# Shaping an antibody interface against a Sel1 repeat protein

The target is a Sel1 repeat family protein from Parvularcula, possibly just one domain of it. The site spans helical segments and a glycine-rich loop, mixing acidic side chains with hydrophobic ones. The binder is an antibody Fv, numbered sequentially along each chain. All structures and changes in binding are computed, and none is confirmed by measurement.

Target sequence: MSIETRIEEILSAERVPSADEMYRMGIEASTGVEGGGVDLVAAHKWFNLAALQGNEEAMFYRRQITEEMDSRQVAAAQRDAREWLRKHRPAVTPAA

Starting design, the first running best: VH: QVQLQESGPGLVAPSQSLSITCTVSGFSLTKYIVNWVRQPPGKGLEWLGMISQKGKTYYNSALKSRLSISKDNSKSQVFLKMNSLHTDDTARYYCARFGSSPDSYWGQGTTLTVSS VL: DIVLTQSPASLSASVGETVTITCRASGNVYGALAWYQQKQGKSPQLLVYYADKLADGVPSRFSGSGSGTQYSLKINSLQPEDFGSYYCQHATFISWTFGGGTKLEIK

This is the structural model for those sequences.
């Protein structure tokens, strides 16, 4: 197995989930993750990303969990979502 | 290890109130949601409600007017109260911790009989 | 409010047979659907989460499938210890719901 193939496998493990997969990740985080419990910051991030990708139900649950979050948690979730988008949406590359 | 155990009165007269205590160990109530579920004899599972890690409660809309869930994080206890009992409330009552996949933890359940 | 409708309500089958139990949701649950087994006198036990993922320690003869509003639990090569009741379940941050259950009797 070449180094390029190994690098591609690592990057594939980071491939973009579908909107519905993001929704389920939000559901999991808001109801409890193994070892860490409820993580509303992660849940808000995943519901936000799912909604941007077309899962309308995620907007409703993002609103519901926000009622249990303070402003610092909401800000962290929004920053994490922006950071995730930067990592998984290529920057504009100048054409040759 | 995660454990939940219910404790309740066993037998209660109609129109009285039910109080059941769920004592948990192996996890913090400040990190996990706890749910209440009941099962009438020979019938299916019915979700009653839950209390979030921060203490917010959500209820089955059909029963909401009679239910109250609270907790004491320092004692690792969750409380279910139900008012205005009827014989149809006869069931086995469970507390459970859901939400950590692939894990689901249930108590043994405690039986409530509502009888004159 | 999501309602889960299980079918059939009861089922008899012989050891070694393959059976399928279905669960229909009143609206899309996006694969957030679990299956529980309950043996008489015992607490429910998780079999499947997220529609098709087996919980730890569950035999590979169990499998879940489905998407949208239609989900199934399949039991291959039925064993005597598989008798009992089966429930589908959906959960969100604000509510949980169970299907009406399927009672599996082994001939």
């Amino acid at each position: 197995m070449s180094i390029e193939t190994r690098i591609e496998e690592i990057l594939s493990a980071e491939r973009v989930p579908s909107a519905d997969e993001m929704y389920r990740m939000g559901i999991e985080a808001s109801t409890g993750v193994e070892g860490g419990g409820v993580d509303l910051v992660a849940a808000h991030k995943w519901f936000n990303l799912a909604a941007l990708q077309g899962n309308e139900e995620a907007m409703f649950y993002r609103r519901q969990i926000t009622e249990e979050m303070d402003s610092r948690q909401v800000a962290a979730a929004q920053r994490d979502a922006r950071e995730w988008l930067r990592k998984h949406r290529p920057a504009v590359t100048p054409a040759a | 290890q995660v454990q939940l155990q219910e404790s309740g009165p066993g037998l209660v007269a109609p129109s009285q109130s039910l109080s059941i205590t769920c004592t948990v160990s192996g996890f913090s109530l400040t990190k996990y949601i706890v749910n209440w579920v009941r099962q009438p004899p020979g019938k299916g599972l019915e979700w009653l409600g839950m209390i979030s890690q921060k203490g917010k409660t959500y209820y089955n809309s059909a029963l909401k007017s009679r239910l109250s869930i609270s907790k004491d994080n320092s004692k690792s206890q969750v409380f279910l109260k139900m008012n205005s009992l009827h014989t149809d409330d006869t069931a086995r009552y469970y507390c459970a911790r859901f939400g950590s996949s692939p894990d689901s933890y249930w108590g043994q359940g405690t039986t409530l009989t509502v009888s004159s | 409010d999501i309602v889960l409708t299980q079918s059939p309500a009861s089922l008899s089958a012989s050891v070694g047979e393959t059976v399928t139990i279905t669960c229909r949701a009143s609206g899309n649950v996006y694969g957030a659907l679990a299956w529980y087994q309950q043996k008489q006198g015992k607490s429910p036990q998780l079999l499947v989460y997220y529609a098709d993922k087996l919980a730890d320690g569950v035999p590979s003869r169990f499998s879940g499938s489905g998407s949208g509003t239609q989900y199934s639990l399949k039991i291959n090569s039925l064993q005597p210890e598989d008798f009992g009741s089966y429930y589908c379940q959906h959960a969100t941050f604000i509510s949980w719901t169970f299907g009406g259950g399927t009672k599996l009797e082994i001939k």

## 1. VH Ser52

Threonine in place of VH Ser52, in CDR-H2, is predicted to leave binding about the same. Both side chains carry a hydroxyl that hydrogen-bonds to target Glu68, although VH Lys54 loses its bond to target Gln73. Serine stays.

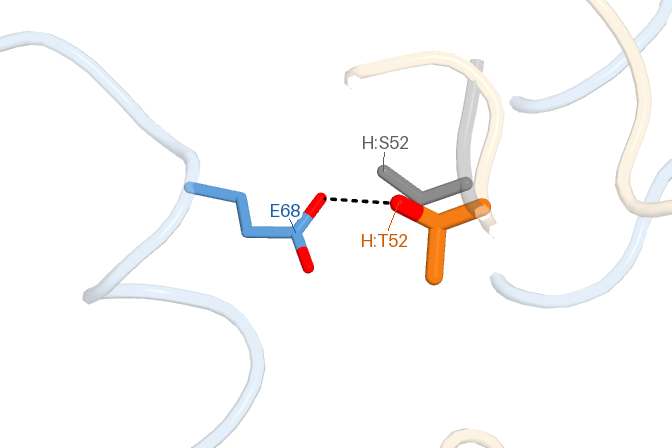
Threonine in place of VH Ser52 beside target Glu68, with the old side chain gray, the new one orange and the target blue. Here and below, any dashes link polar atoms that lie close in one sampled model; some don't hold up in repeat predictions, and the text doesn't count them.

## 2. VH Ser100 and VL Phe93

With proline in place of VH Ser100 and methionine in place of VL Phe93, predicted binding stays roughly level. In CDR-H3, proline trades a backbone hydrogen bond to target Gly32 for packing against Ile27 and Glu28. In CDR-L3, methionine keeps target Ser30 and Ile65 but gives up Gln64 and Glu68. Gains and losses may cancel, and neither mutation is kept.

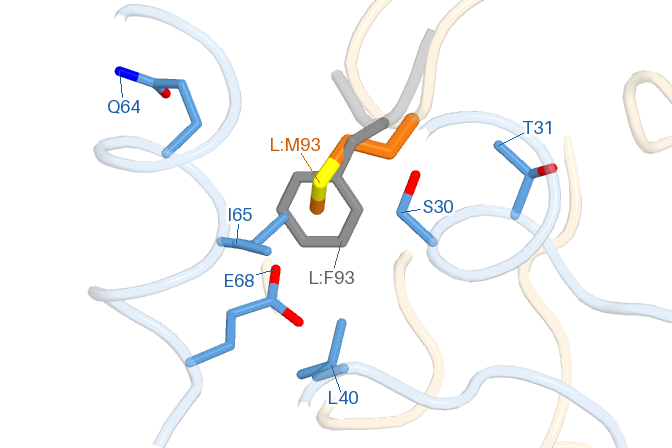
Methionine in place of VL Phe93, with target Ser30, Gln64, Ile65 and Glu68.

## 3. VL Val29 and Thr92

For predicted binding, isoleucine in place of VL Val29 together with leucine in place of VL Thr92 is very harmful. Valine only grazes target Tyr23, while threonine rests against Ile27 and Tyr61. The variant has no reliable pose, so crowding by either larger side chain is only a guess. Both are dropped.

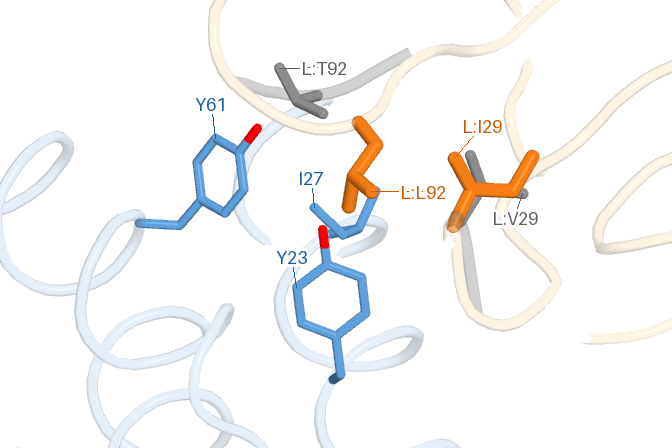
Isoleucine at VL 29 and leucine at VL 92, overlaid on the earlier pose near target Tyr23, Ile27 and Tyr61.

## 4. VH Ser104

Engineered into the running best, aspartate in place of VH Ser104 roughly preserves predicted binding. Neither residue makes lasting contact with the target, which probably explains why the charge is tolerated. Serine remains.

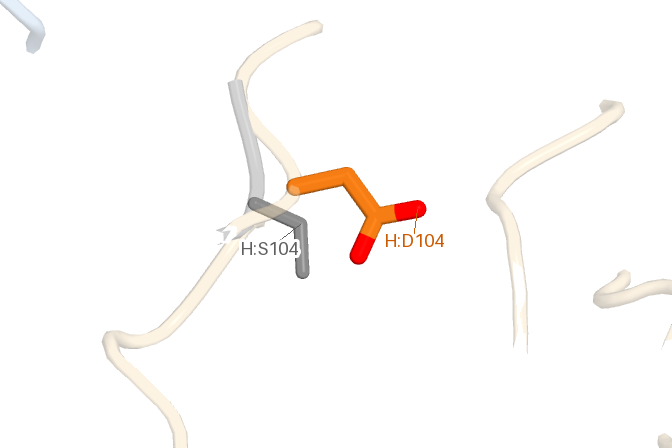
Aspartate in place of VH Ser104, with no target residue near enough to draw.

## 5. VH Tyr58 and VL Phe93

Glutamate in place of VH Tyr58, with tyrosine in place of VL Phe93, makes little difference to modelled binding. Position 58 loses its hydrogen bond to target Glu68, but the new VL tyrosine bonds to that same residue while still packing against Ser30, Gln64 and Ile65. One hydroxyl may substitute for the other. The pair is not adopted.

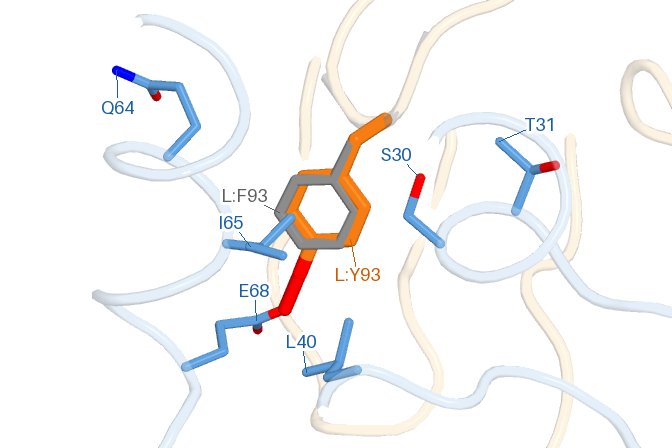
Tyrosine in place of VL Phe93, with target Ser30, Gln64, Ile65 and Glu68.

## 6. VH Tyr32

With leucine in place of VH Tyr32, predicted binding falls sharply. This CDR-H1 tyrosine lies against target Gly37 and hydrogen-bonds to its backbone. Leucine has neither the flat ring nor the hydroxyl, a plausible reason why no dependable pose emerges. Tyrosine stays.

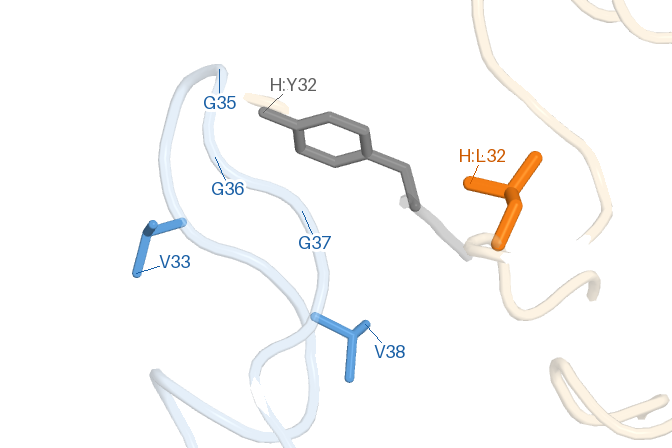
Leucine in place of VH Tyr32, beside target Gly35, Gly36, Gly37 and Val38.

## 7. VH Ser100 and VL Ile94

Histidine in place of VH Ser100, combined with glutamate in place of VL Ile94, is severely detrimental to predicted binding. Serine shares a backbone bond with target Gly32, and isoleucine packs against Phe60, Tyr61 and Gln64. A charge would suit that aromatic patch poorly, but the pose is uncertain and histidine could also be responsible. Neither is kept.

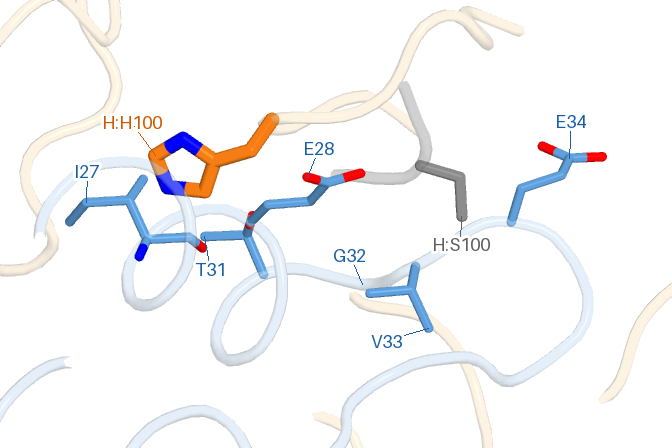
Histidine in place of VH Ser100, overlaid on the earlier pose near target Glu28, Thr31 and Gly32.

## 8. VH Gly99 and VL Thr92

Introducing asparagine in place of VH Gly99 and aspartate in place of VL Thr92 greatly loosens predicted binding. Glycine brushes target Thr31 and Gly32, perhaps leaving no room for a side chain, while aspartate would bring charge to Ile27 and Tyr61. Neither explanation is isolated, and the variant has no trustworthy pose. It is set aside.

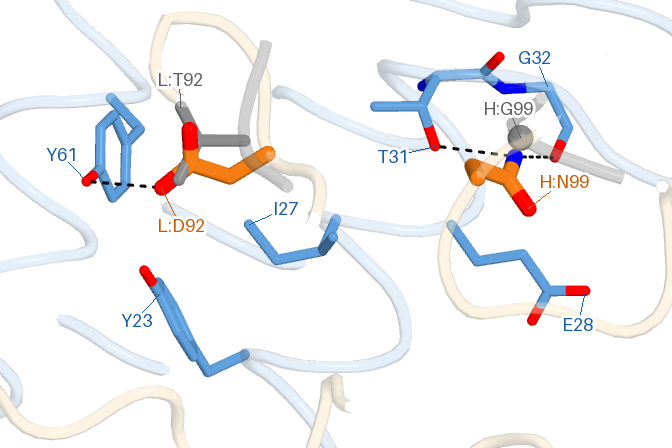
Asparagine at VH 99 and aspartate at VL 92, with target Ile27, Thr31, Gly32 and Tyr61.

## 9. VH Tyr58

Leucine in place of VH Tyr58 is expected to make the antibody bind worse. The pose is uncertain, but leucine cannot reproduce the hydrogen bond to target Glu68. Unlike variant 5, this one supplies no replacement donor, which may matter. Tyrosine is retained.

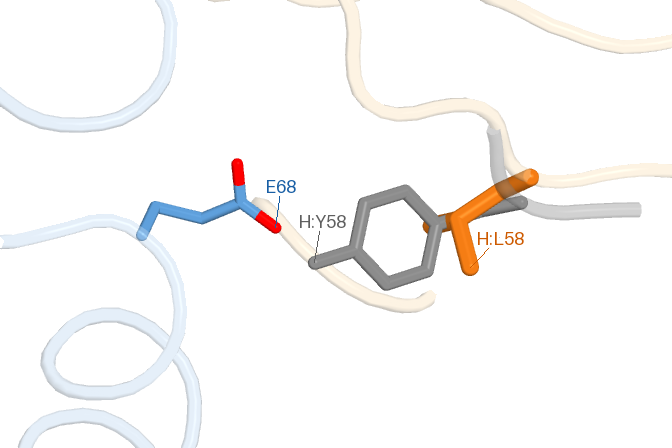
Leucine in place of VH Tyr58, near target Glu68.

## 10. VH Lys56

With tyrosine in place of VH Lys56, computed binding drops steeply. This CDR-H2 lysine forms a salt bridge with target Glu67 and lies against Glu68. No convincing pose is found for tyrosine, whose neutral ring presumably matches these acids poorly. Lysine stays.

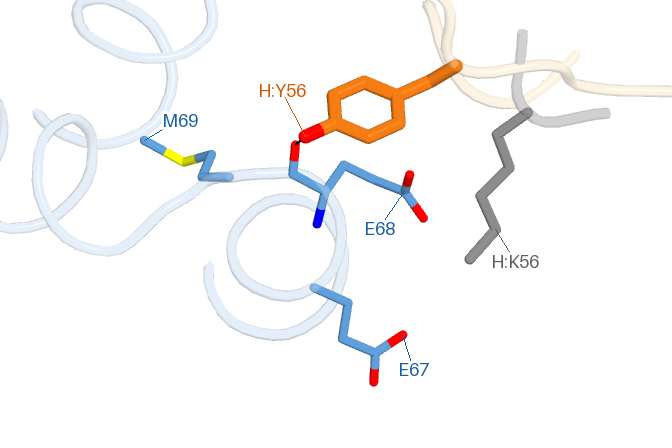
Tyrosine in place of VH Lys56, beside target Glu67, Glu68 and Met69.

## 11. VL Ala32

For predicted binding, isoleucine in place of VL Ala32 is highly beneficial. The CDR-L1 alanine scarcely reaches target Arg24, whereas isoleucine packs against Tyr23, Arg24 and Ile27, apparently filling a gap with hydrophobic surface. Nearby, VL Thr92 gains a hydrogen bond to target Tyr61. This variant becomes the running best.

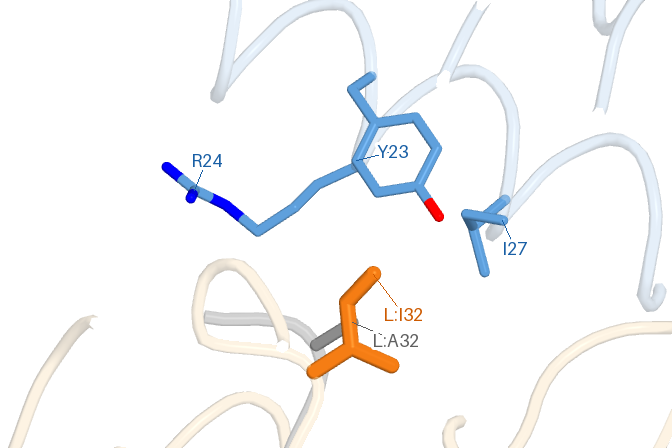
Isoleucine in place of VL Ala32, with target Tyr23, Arg24 and Ile27.

## 12. VL Tyr30

Built into the new running best, glutamate in place of VL Tyr30 greatly weakens predicted binding. Tyrosine packs against target Asp20, Tyr23 and Glu57. Glutamate keeps the Tyr23 contact and a backbone hydrogen bond to Arg24, but loses Glu57 and sets a negative charge beside Asp20. Repulsion and lost packing probably both contribute, and tyrosine remains.

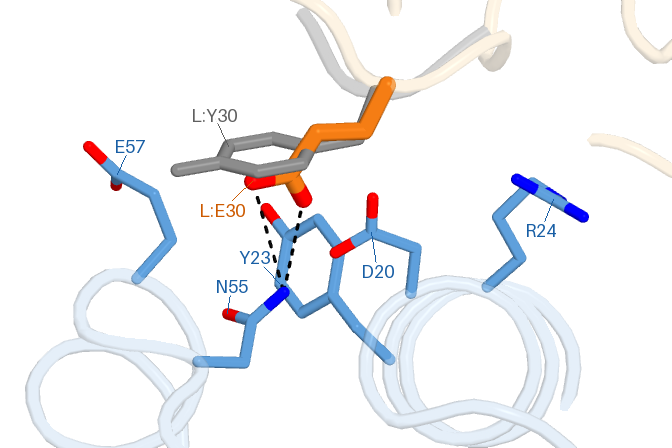
Glutamate in place of VL Tyr30, with target Asp20, Tyr23, Arg24 and Glu57.

## 13. VH Lys54 and VL Trp96

Arginine in place of VH Lys54, with phenylalanine in place of VL Trp96, makes the antibody bind better in the prediction. In the running best, lysine rests on target Leu40. Arginine, with its broad array of hydrogen-bond donors, instead packs against Glu68 and bonds to its backbone and to Gln73. Phenylalanine meets target Thr31, where tryptophan has no stable contact. The credit cannot be divided, and both mutations join the running best.

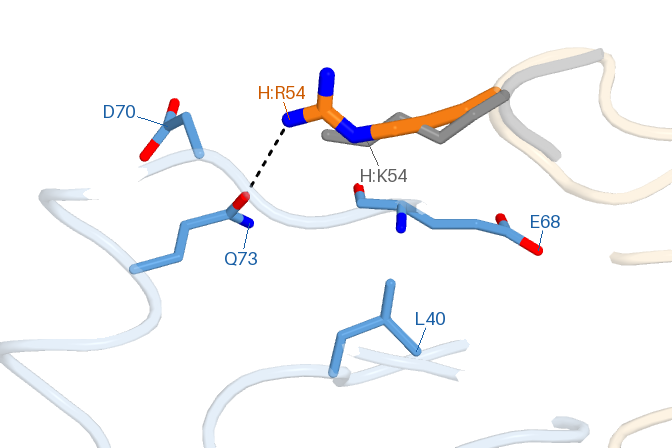
Arginine in place of VH Lys54, with target Leu40, Glu68, Asp70 and Gln73.

## 14. VH Tyr58 and VL Tyr30

With lysine in place of VH Tyr58 and phenylalanine in place of VL Tyr30, predicted binding falls a long way. Lysine only skims target Glu68, losing the hydrogen bond despite its complementary charge, while phenylalanine retains tyrosine's contacts. CDR-H3 also loses contacts with target Glu34 and Gly35, though VH Arg97 gains a salt bridge to Glu34. These shifts do not clearly explain so large a fall. Both tyrosines stay.

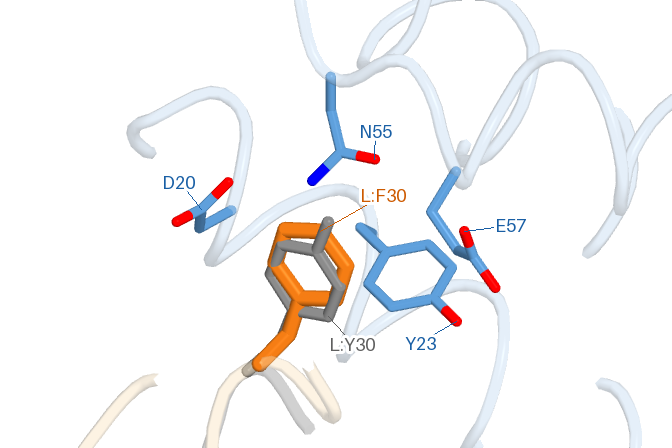
Phenylalanine in place of VL Tyr30, with target Asp20, Tyr23, Asn55 and Glu57.

## 15. VH Ile33

For modelled binding, asparagine in place of VH Ile33 is harmful. Isoleucine packs against target Thr31, whereas the polar asparagine makes only glancing contact with Ser30, Thr31 and Val38. CDR-H3 again loses contacts with target Glu34 and Gly35. Hydrophobic bulk seems useful here, and isoleucine is kept.

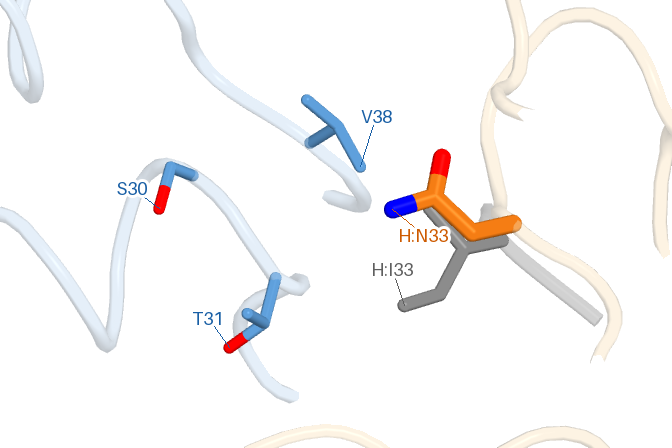
Asparagine in place of VH Ile33, with target Ser30, Thr31 and Val38.

## What the predictions favor

The overall best is variant 13, carrying VL Ile32, VH Arg54 and VL Phe96. It has a confidently modelled interface and is predicted to bind far better than the start.

Final design: VH: QVQLQESGPGLVAPSQSLSITCTVSGFSLTKYIVNWVRQPPGKGLEWLGMISQRGKTYYNSALKSRLSISKDNSKSQVFLKMNSLHTDDTARYYCARFGSSPDSYWGQGTTLTVSS VL: DIVLTQSPASLSASVGETVTITCRASGNVYGILAWYQQKQGKSPQLLVYYADKLADGVPSRFSGSGSGTQYSLKINSLQPEDFGSYYCQHATFISFTFGGGTKLEIK

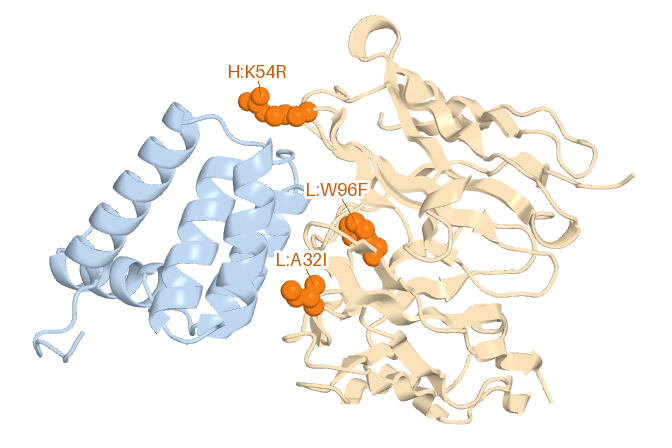
The final complex, with the target pale blue, the binder pale orange and the changed side chains as orange spheres.

On VL, the predictions most clearly favor a branched hydrophobic side chain at 32, against target Tyr23, Arg24 and Ile27. Tyr30 suits the surface around target Asp20. Thr92 and Ile94, facing target Tyr61, are best left alone, though they are only tested in paired mutations.

On VH, the acidic patch at target Glu67 and Glu68 favors a positive charge at 56 and hydroxyls at 52 and 58. Arg54 helps as a pair with VL Phe96. Tyr32 suits the target's glycine-rich loop, and Ile33 covers target Thr31.

The predictions argue against an acid at VL 30, a neutral ring at VH 56, leucine at VH 32 or 58, and asparagine at VH 33.